# Fitting an antibody to a surface of mixed chemistry

How do you grip a surface where oily side chains lie among charges of both signs? A binder has to cover the hydrophobic groups while offering a partner to any charge it takes away from water. That is the problem posed by our target, a bacterial transcriptional regulator, and our binder is an antibody Fv. Every structure and effect here comes from a computed prediction of the interface, not from measurement.

The target: MFTIDDLYFSNVPRKLACARSIYEKAGATLLDMPGMREKLSHITLLASRLQEQMAAMGMFSLCTACGEKNGGGCCSAFMANETDAVQLLLNLLLGIEIKPQRDDLLECCYLGSHGCIFRVKPIFCLNYNCHHILKNAEKKIIRDLELCASAVLQEQTIVENLLLEQVVAR

The starting antibody: VH: EVQLQQSGTVLARPGASVKMSCKASGYNFTNAAMHWVKQRPGQGLEWIGTINPKNGLQSYNQKFKGKAKLTAVTSASTAYMEVSSLTNEDSAVYYCTRRGPSYSELKSYWGQGTSVTVSS VL: DVLMTQTPLSLPVSLGDQASISCRSSQSLLDFLDDNNLEWYLQKPGQSPKLLIYKASNRASGVPDRFSGSGSGTDFTLKISRVEAEDLGVYYCFQTFRSYTFGGGTKLEIK

Here is the predicted structure of the unmutated complex.
């Protein structure tokens, strides 16, 4: 069990250590919760649809270019700090090995050479439309992207609530 | 400059409820948890509970579950605590405090306290 | 529940004395990052508590260097090298590992 401060309002190393500790001690039990495997399968499908939409828009080239720049693009150290331990735990449960990709203090440490390392983007990132997207894509394409992101966000919120029943000290 | 401004003194009768406020300024209200602390006259500090103002998640000291209720209104940058079924033992000063995450050092800010007196 | 025990309950001093306050927890406060989740607060008469020390040994911003914290695991000490009048009040240790618990307090007062 961990405090609200630890899960949501600590630094990146502490949030990651919390998520890893929960995963190591309780990962199998969490996967065996009623409905959890179904929810994880469903969010994986939704994340794949979002990824397909992003690929169709050429976003991976843009994200790769941002990840290779000093100072980065829209993925900043602020975005990494906004990622909470519950979102990290979700990605661990999905089989993602979470290692910081950089330590320059300017860019999101979870932004790798091929884009974000997360299978399911954190809630803050799902609510953010990149400047490059808003400027260059057709309105219908942006709406389709937003629908895909919204579907992921809705399922992610459900999974977060299930995880919180088990990981927060009451 | 971070400030936590608490509501004024309350005189209450046994069995009533009191709802007190803690208005935050000088920082983004959703970037830190809000904690509540009780101090009876001449006695020490007692942690009551914590609220995450971003999502409304609450955590309580077991002693205060059912006694205290924490809420937050993000549009007003204000946290609230309601204490119910008042008895003489609820007579105390109640503090709100923000202890923030630290990227380099821990920050701690306290309100001035709300005094509650329960008398028959 | 983590129990926090402070000693002494009252510590009478003369100005200029060294003061030492002990805090013991029923469980280790050392975490998986080797941080000790122990803070020290001072509450002066009529005031809200103020943070002095975090992670057992780190002084908060603006805290004079005559304050030092030490210890690990279950045993912690706050030392004041030369007590000044502005240091008088009640000192609390506070554990933040997996839950939140204040110690009972130590009143620093003039002999």

Binder residues carry the label VH or VL, and unlabelled residues are the target's. Numbering runs sequentially along each chain. Each design is built on the best so far, which we call the template, and compared with it.

## VH N31K

We begin in CDR-H1, where VH Asn31 only grazes the target's Phe9 and Glu82. Carrying N31K, the antibody is predicted to bind more strongly, and it becomes the template.

The lysine forms a salt bridge with Glu82, which VH Lys54 gives up. VH Pro101 also loosens against Phe9, and VL Tyr100 loses its hydrogen bond to Thr3. Perhaps VH position 31 is simply the better place from which to reach that carboxylate.

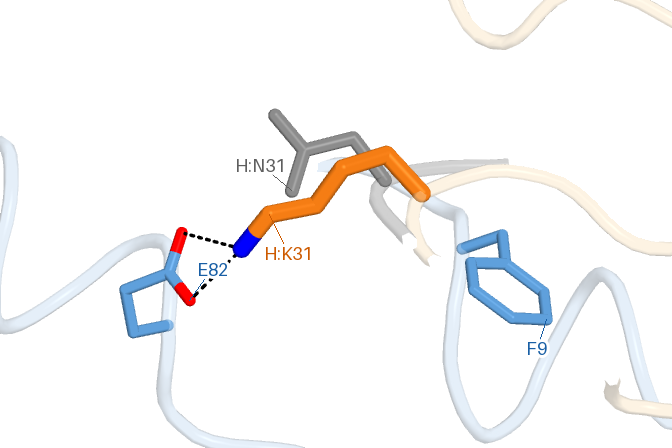
VH N31K beside target Phe9 and Glu82, with the old side chain gray, the new one orange and target residues blue. Throughout, dashed lines are the polar contacts of just the one model drawn; the text follows the consensus of the predictions, so the two can differ.

## VH Q58T

In CDR-H2, VH Gln58 brushes Ile4, Val168, Ala169 and Arg170. The computed effect of Q58T on binding is about neutral, so the template stays. Threonine keeps faint contact with Ile4 and Val168, and neither side chain seems to contribute much.

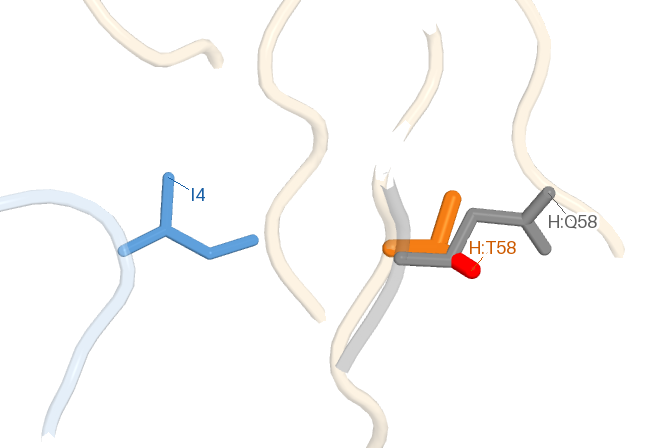
VH Q58T near target Ile4.

## VH N55K, L57V and Q58T with VL D35E

Now Q58T returns in company. VH Asn55 lightly touches Tyr8 and Glu160, VH Leu57 rests against Ile4, Tyr8, Leu164 and Arg170, and VL Asp35 just reaches Arg14. Modelled with the target, this variant appears to be a stronger binder, and all four edits enter the template.

VH Lys55 lies against Tyr8 and pairs with Glu160, while the smaller VH Val57 still covers Ile4 and Leu164. VL Glu35, one carbon longer than aspartate, makes a salt bridge to Arg14, and VL Tyr100 regains its bond to Thr3. The new charge pairs are a plausible explanation, though we cannot credit any single edit.

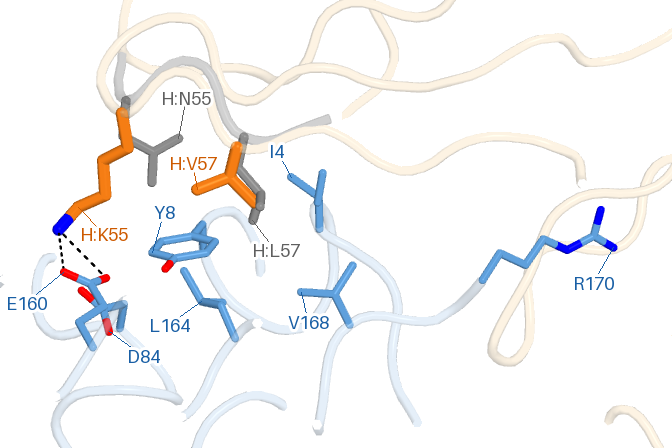
VH L57V and N55K among target Ile4, Tyr8, Glu160 and Leu164.

## VL N37L

VL Asn37, in CDR-L1, hydrogen-bonds to Arg14. With N37L installed, we expect a roughly equivalent binder, and we keep the template. Leucine cannot make that bond, but VL Phe32 gains contact with Arg14. The bond may be dispensable because two VL carboxylates already engage this arginine.

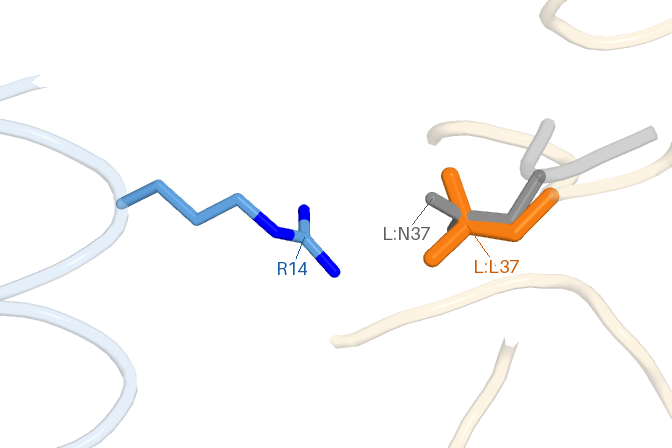
VL N37L beside target Arg14.

## VH P101F

In CDR-H3, VH Pro101 skims Phe9. For predicted binding, P101F is very harmful, and we leave it behind. The phenylalanine finds no steady partner, and VL Tyr100 loses its bond to Thr3. Proline restricts the backbone, so its value may lie in shaping the loop.

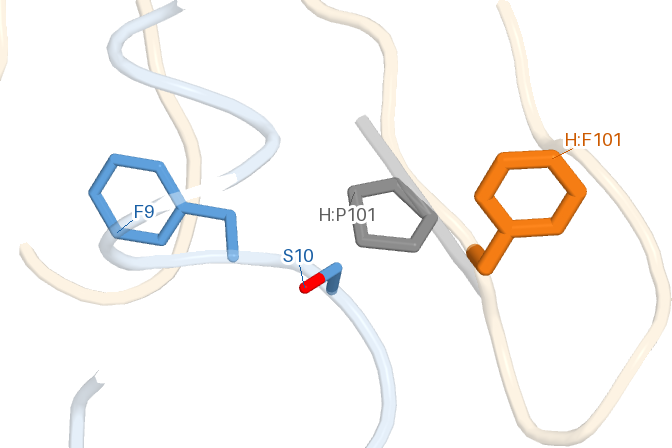
VH P101F near target Phe9 and Ser10.

## VH T30Y, T50M and N52M with VL S99M

VH Thr50 sits against Ile4 and VH Asn52 against Phe9, while VH Thr30 and VL Ser99 graze Phe9 and Thr3, respectively. Carrying these edits, the antibody forms a much weaker modelled interaction than the template does, so we drop them.

No reliable arrangement of the complex emerges. All four replacements are larger, which makes crowding a reasonable guess.

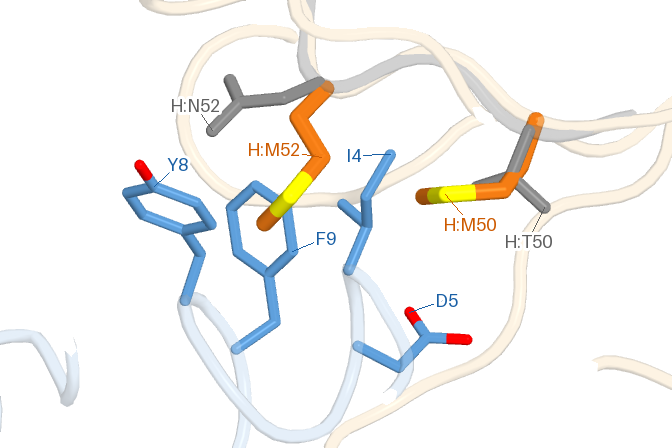
VH N52M and T50M, overlaid on the template's pose, with target Ile4, Asp5, Tyr8 and Phe9.

## VH P53N and K55Q

Within CDR-H2, VH Pro53 brushes Phe9, and VH Lys55 holds Tyr8 and Glu160. Carrying P53N and K55Q, the antibody is predicted to be a far weaker binder, and the template stands.

Its placement is uncertain. Glutamine lacks the charge for a salt bridge, and losing proline may loosen the loop, so either edit could be responsible.

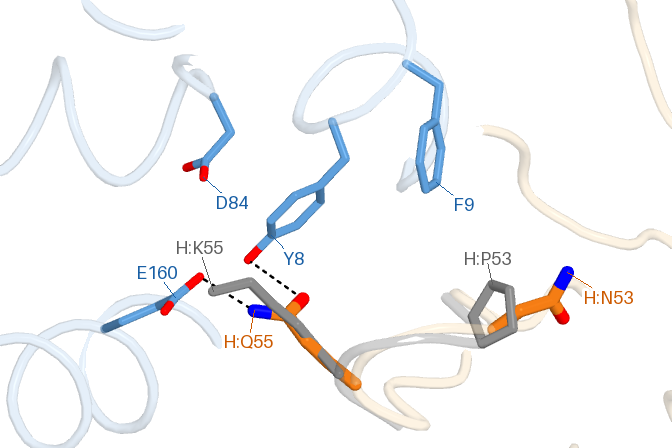
VH K55Q and P53N with target Tyr8, Phe9, Asp84 and Glu160.

## VH A33I, K55R and S59R with VL S99T

VH Ala33 meets Phe9, VH Lys55 pairs with Glu160, and VL Ser99 skims Thr3. VH Ser59 touches Ile4 and hydrogen-bonds to the backbone of Ala169. The predicted effect of these edits on binding is strongly negative, and none is kept.

We get no trustworthy contacts. Since K55R preserves the charge, added bulk at one or more positions is a likelier cause.

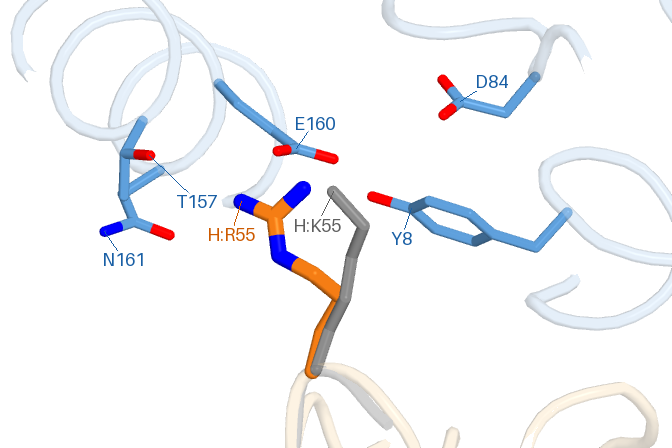
VH K55R, overlaid on the template's pose, near target Tyr8, Asp84 and Glu160.

## VH K31I and P101R with VL D31N and F32H

VH Lys31 pairs with Glu82 and VL Asp31 with Arg14. VH Pro101 grazes Phe9, and VL Phe32 leans on Phe2 and Ser21. In the modelled complex, this variant looks like a much weaker binder, so we set it aside.

The binding geometry is unresolved. Removing two salt-bridge charges and the CDR-H3 proline together offers several possible causes.

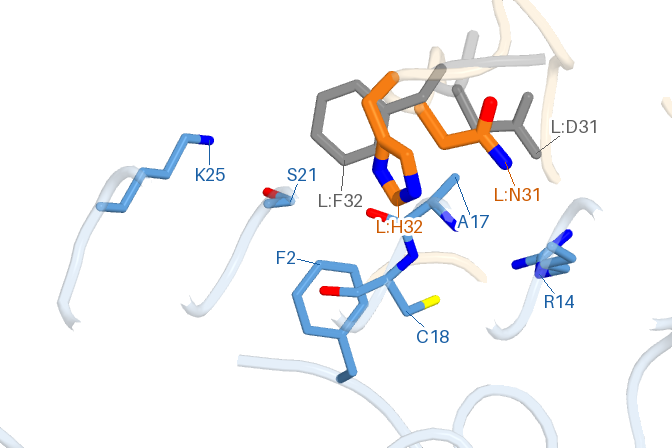
VL F32H and D31N with target Phe2, Arg14, Ala17 and Ser21.

## VH P53M

Here VH Pro53, with its faint contact to Phe9, changes alone. With P53M installed, the antibody is expected to be a far inferior binder, and the proline stays.

The prediction settles on no clear complex. So slight a contact hardly explains the loss, but both designs that replace this proline fare badly, suggesting a role in loop shape.

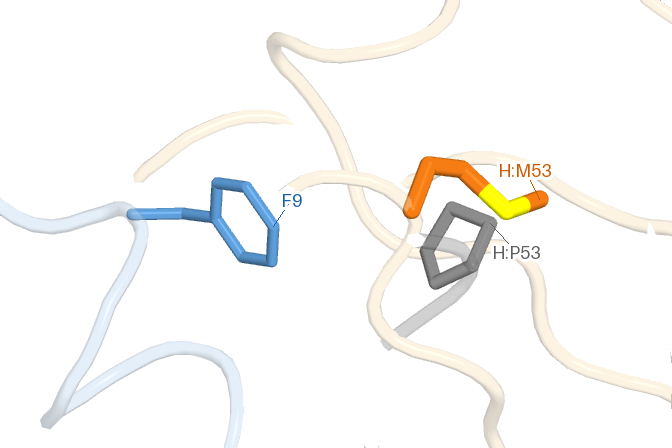
VH P53M beside target Phe9.

## VL L33Y and F97D

VL Leu33 lies against Arg14 and Ala17, whereas VL Phe97, in CDR-L3, has no steady target contact. For computed binding, the pair is very damaging, and we discard it.

Without a dependable structure, we can only speculate. Tyrosine may be too large, or aspartate may disturb the antibody's own packing.

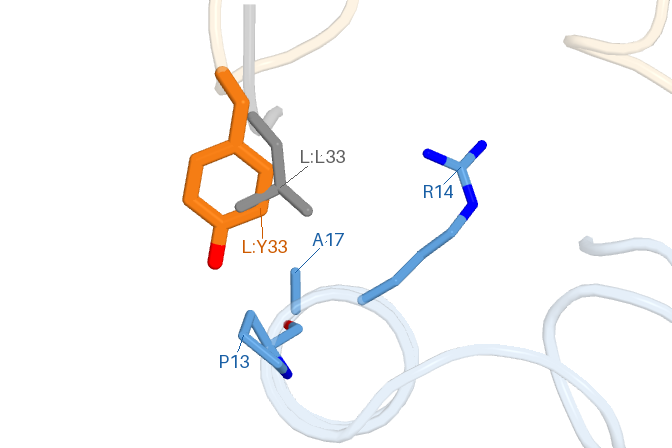
VL L33Y, overlaid on the template's pose, with target Pro13, Arg14 and Ala17.

## VH T30R, T58N and G100S with VL F32L

VH Thr30 brushes Phe9, VH Thr58 brushes Ile4 and Val168, and VH Gly100 has no steady partner. VL Phe32 rests on Phe2 and Ser21. Carrying these edits, the antibody forms a weaker predicted interaction than the template, which we retain.

VL Leu32 loses Phe2 and just reaches Ser21, the new VH side chains add no contacts, and VH Pro101 now meets Asp5. Lost packing or a change in CDR-H3 shape could contribute, but the contacts do not settle it.

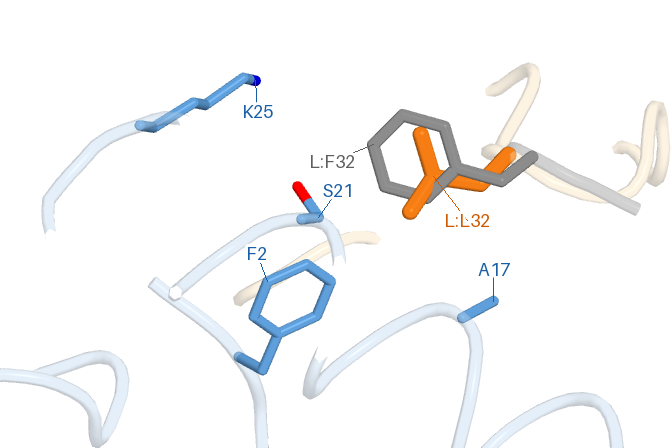
VL F32L near target Phe2, Ala17, Ser21 and Lys25.

## VH A33F

VH Ala33, in CDR-H1, sits against Phe9. Carrying A33F, the antibody is expected to bind far more weakly, so alanine stays.

The complex cannot be placed with confidence. Together with the design containing A33I, this suggests there is room for only a small side chain.

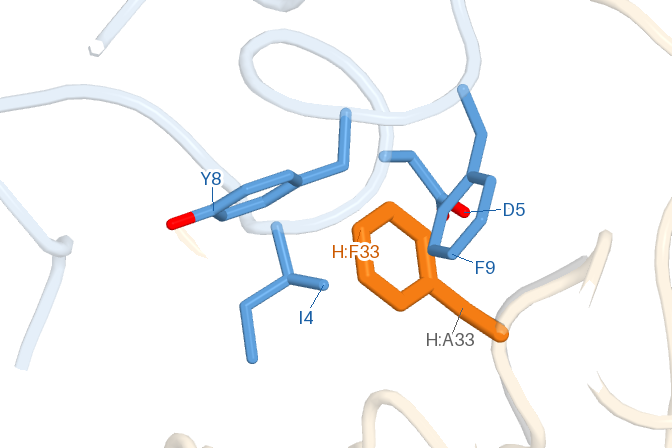
VH A33F, overlaid on the template's pose, with target Ile4, Asp5, Tyr8 and Phe9.

## VH V57K and R99Y with VL F32K and L33V

VH Val57 covers Ile4 and Leu164, and VH Arg99 pairs with Asp5. VL Phe32 contacts Phe2 and Ser21, and VL Leu33 contacts Arg14 and Ala17. The modelled effect on binding is strongly negative, and the template is unchanged.

No credible pose results. Possible costs include losing the bridge to Asp5 and placing a charge against a hydrophobic patch.

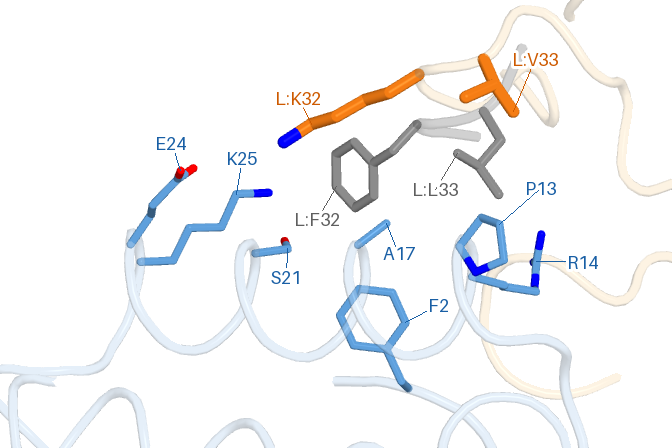
VL F32K and L33V, overlaid on the template's pose, near target Phe2, Arg14, Ala17 and Ser21.

## VH N52H with VL F32Q

VH Asn52 touches Phe9, and VL Phe32 rests on Phe2 and Ser21. Modelled with the target, this variant seems a stronger binder, and it becomes the template.

VH His52 contacts both Tyr8 and Phe9, plausibly because its ring suits that aromatic pair. VL Gln32 only grazes Ser21, but VL Arg98 takes up contact with Phe2, perhaps compensating. VL Tyr100 loses its bond to Thr3. Neither edit is tested alone, so the gain belongs to the pair.

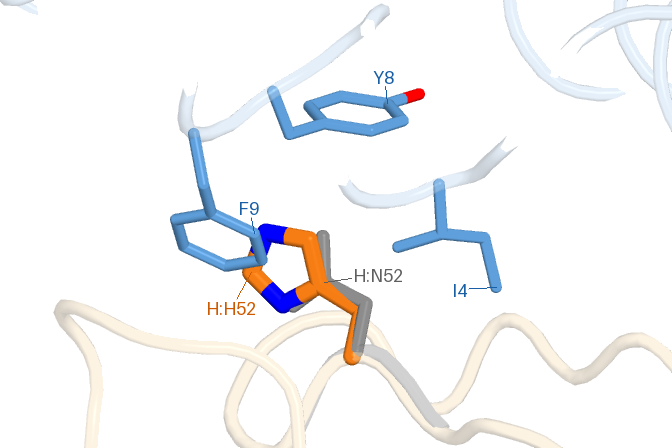
VH N52H beside target Ile4, Tyr8 and Phe9.

## What this target wants

That template is our best design, predicted to bind far better than the start, with a confidently modelled interface. It carries VH N31K, N52H, N55K, L57V and Q58T, plus VL F32Q and D35E.

Its sequence: VH: EVQLQQSGTVLARPGASVKMSCKASGYNFTKAAMHWVKQRPGQGLEWIGTIHPKKGVTSYNQKFKGKAKLTAVTSASTAYMEVSSLTNEDSAVYYCTRRGPSYSELKSYWGQGTSVTVSS VL: DVLMTQTPLSLPVSLGDQASISCRSSQSLLDQLDENNLEWYLQKPGQSPKLLIYKASNRASGVPDRFSGSGSGTDFTLKISRVEAEDLGVYYCFQTFRSYTFGGGTKLEIK

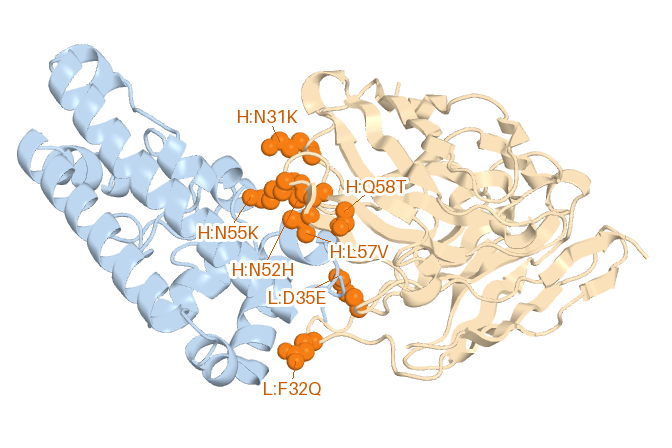
The final complex, with the target pale blue, the binder pale orange and side chains that differ from the start as orange spheres.

The predictions favor matched charges: VH Lys31 for Glu82, VH Lys55 for Glu160, VH Arg99 for Asp5, and VL Asp31 and VL Glu35 for Arg14. VH His35 and VL Tyr100 add hydrogen bonds to Asp5.

Over the hydrophobic patch, they favor modest size: VH Ala33 on Phe9, VH His52 across Tyr8 and Phe9, and VH Thr50, VH Val57 and VH Ser59 around Ile4. Elsewhere, VL Leu33 covers Ala17, and VH Ser102 and VH Tyr103 hold the target loop around Ser10.

They argue against bulk at VH position 33 and, less directly, against removing salt-bridge partners. They also favor keeping VH Pro53 and VH Pro101, which hardly touch the target but may hold their neighbors in place.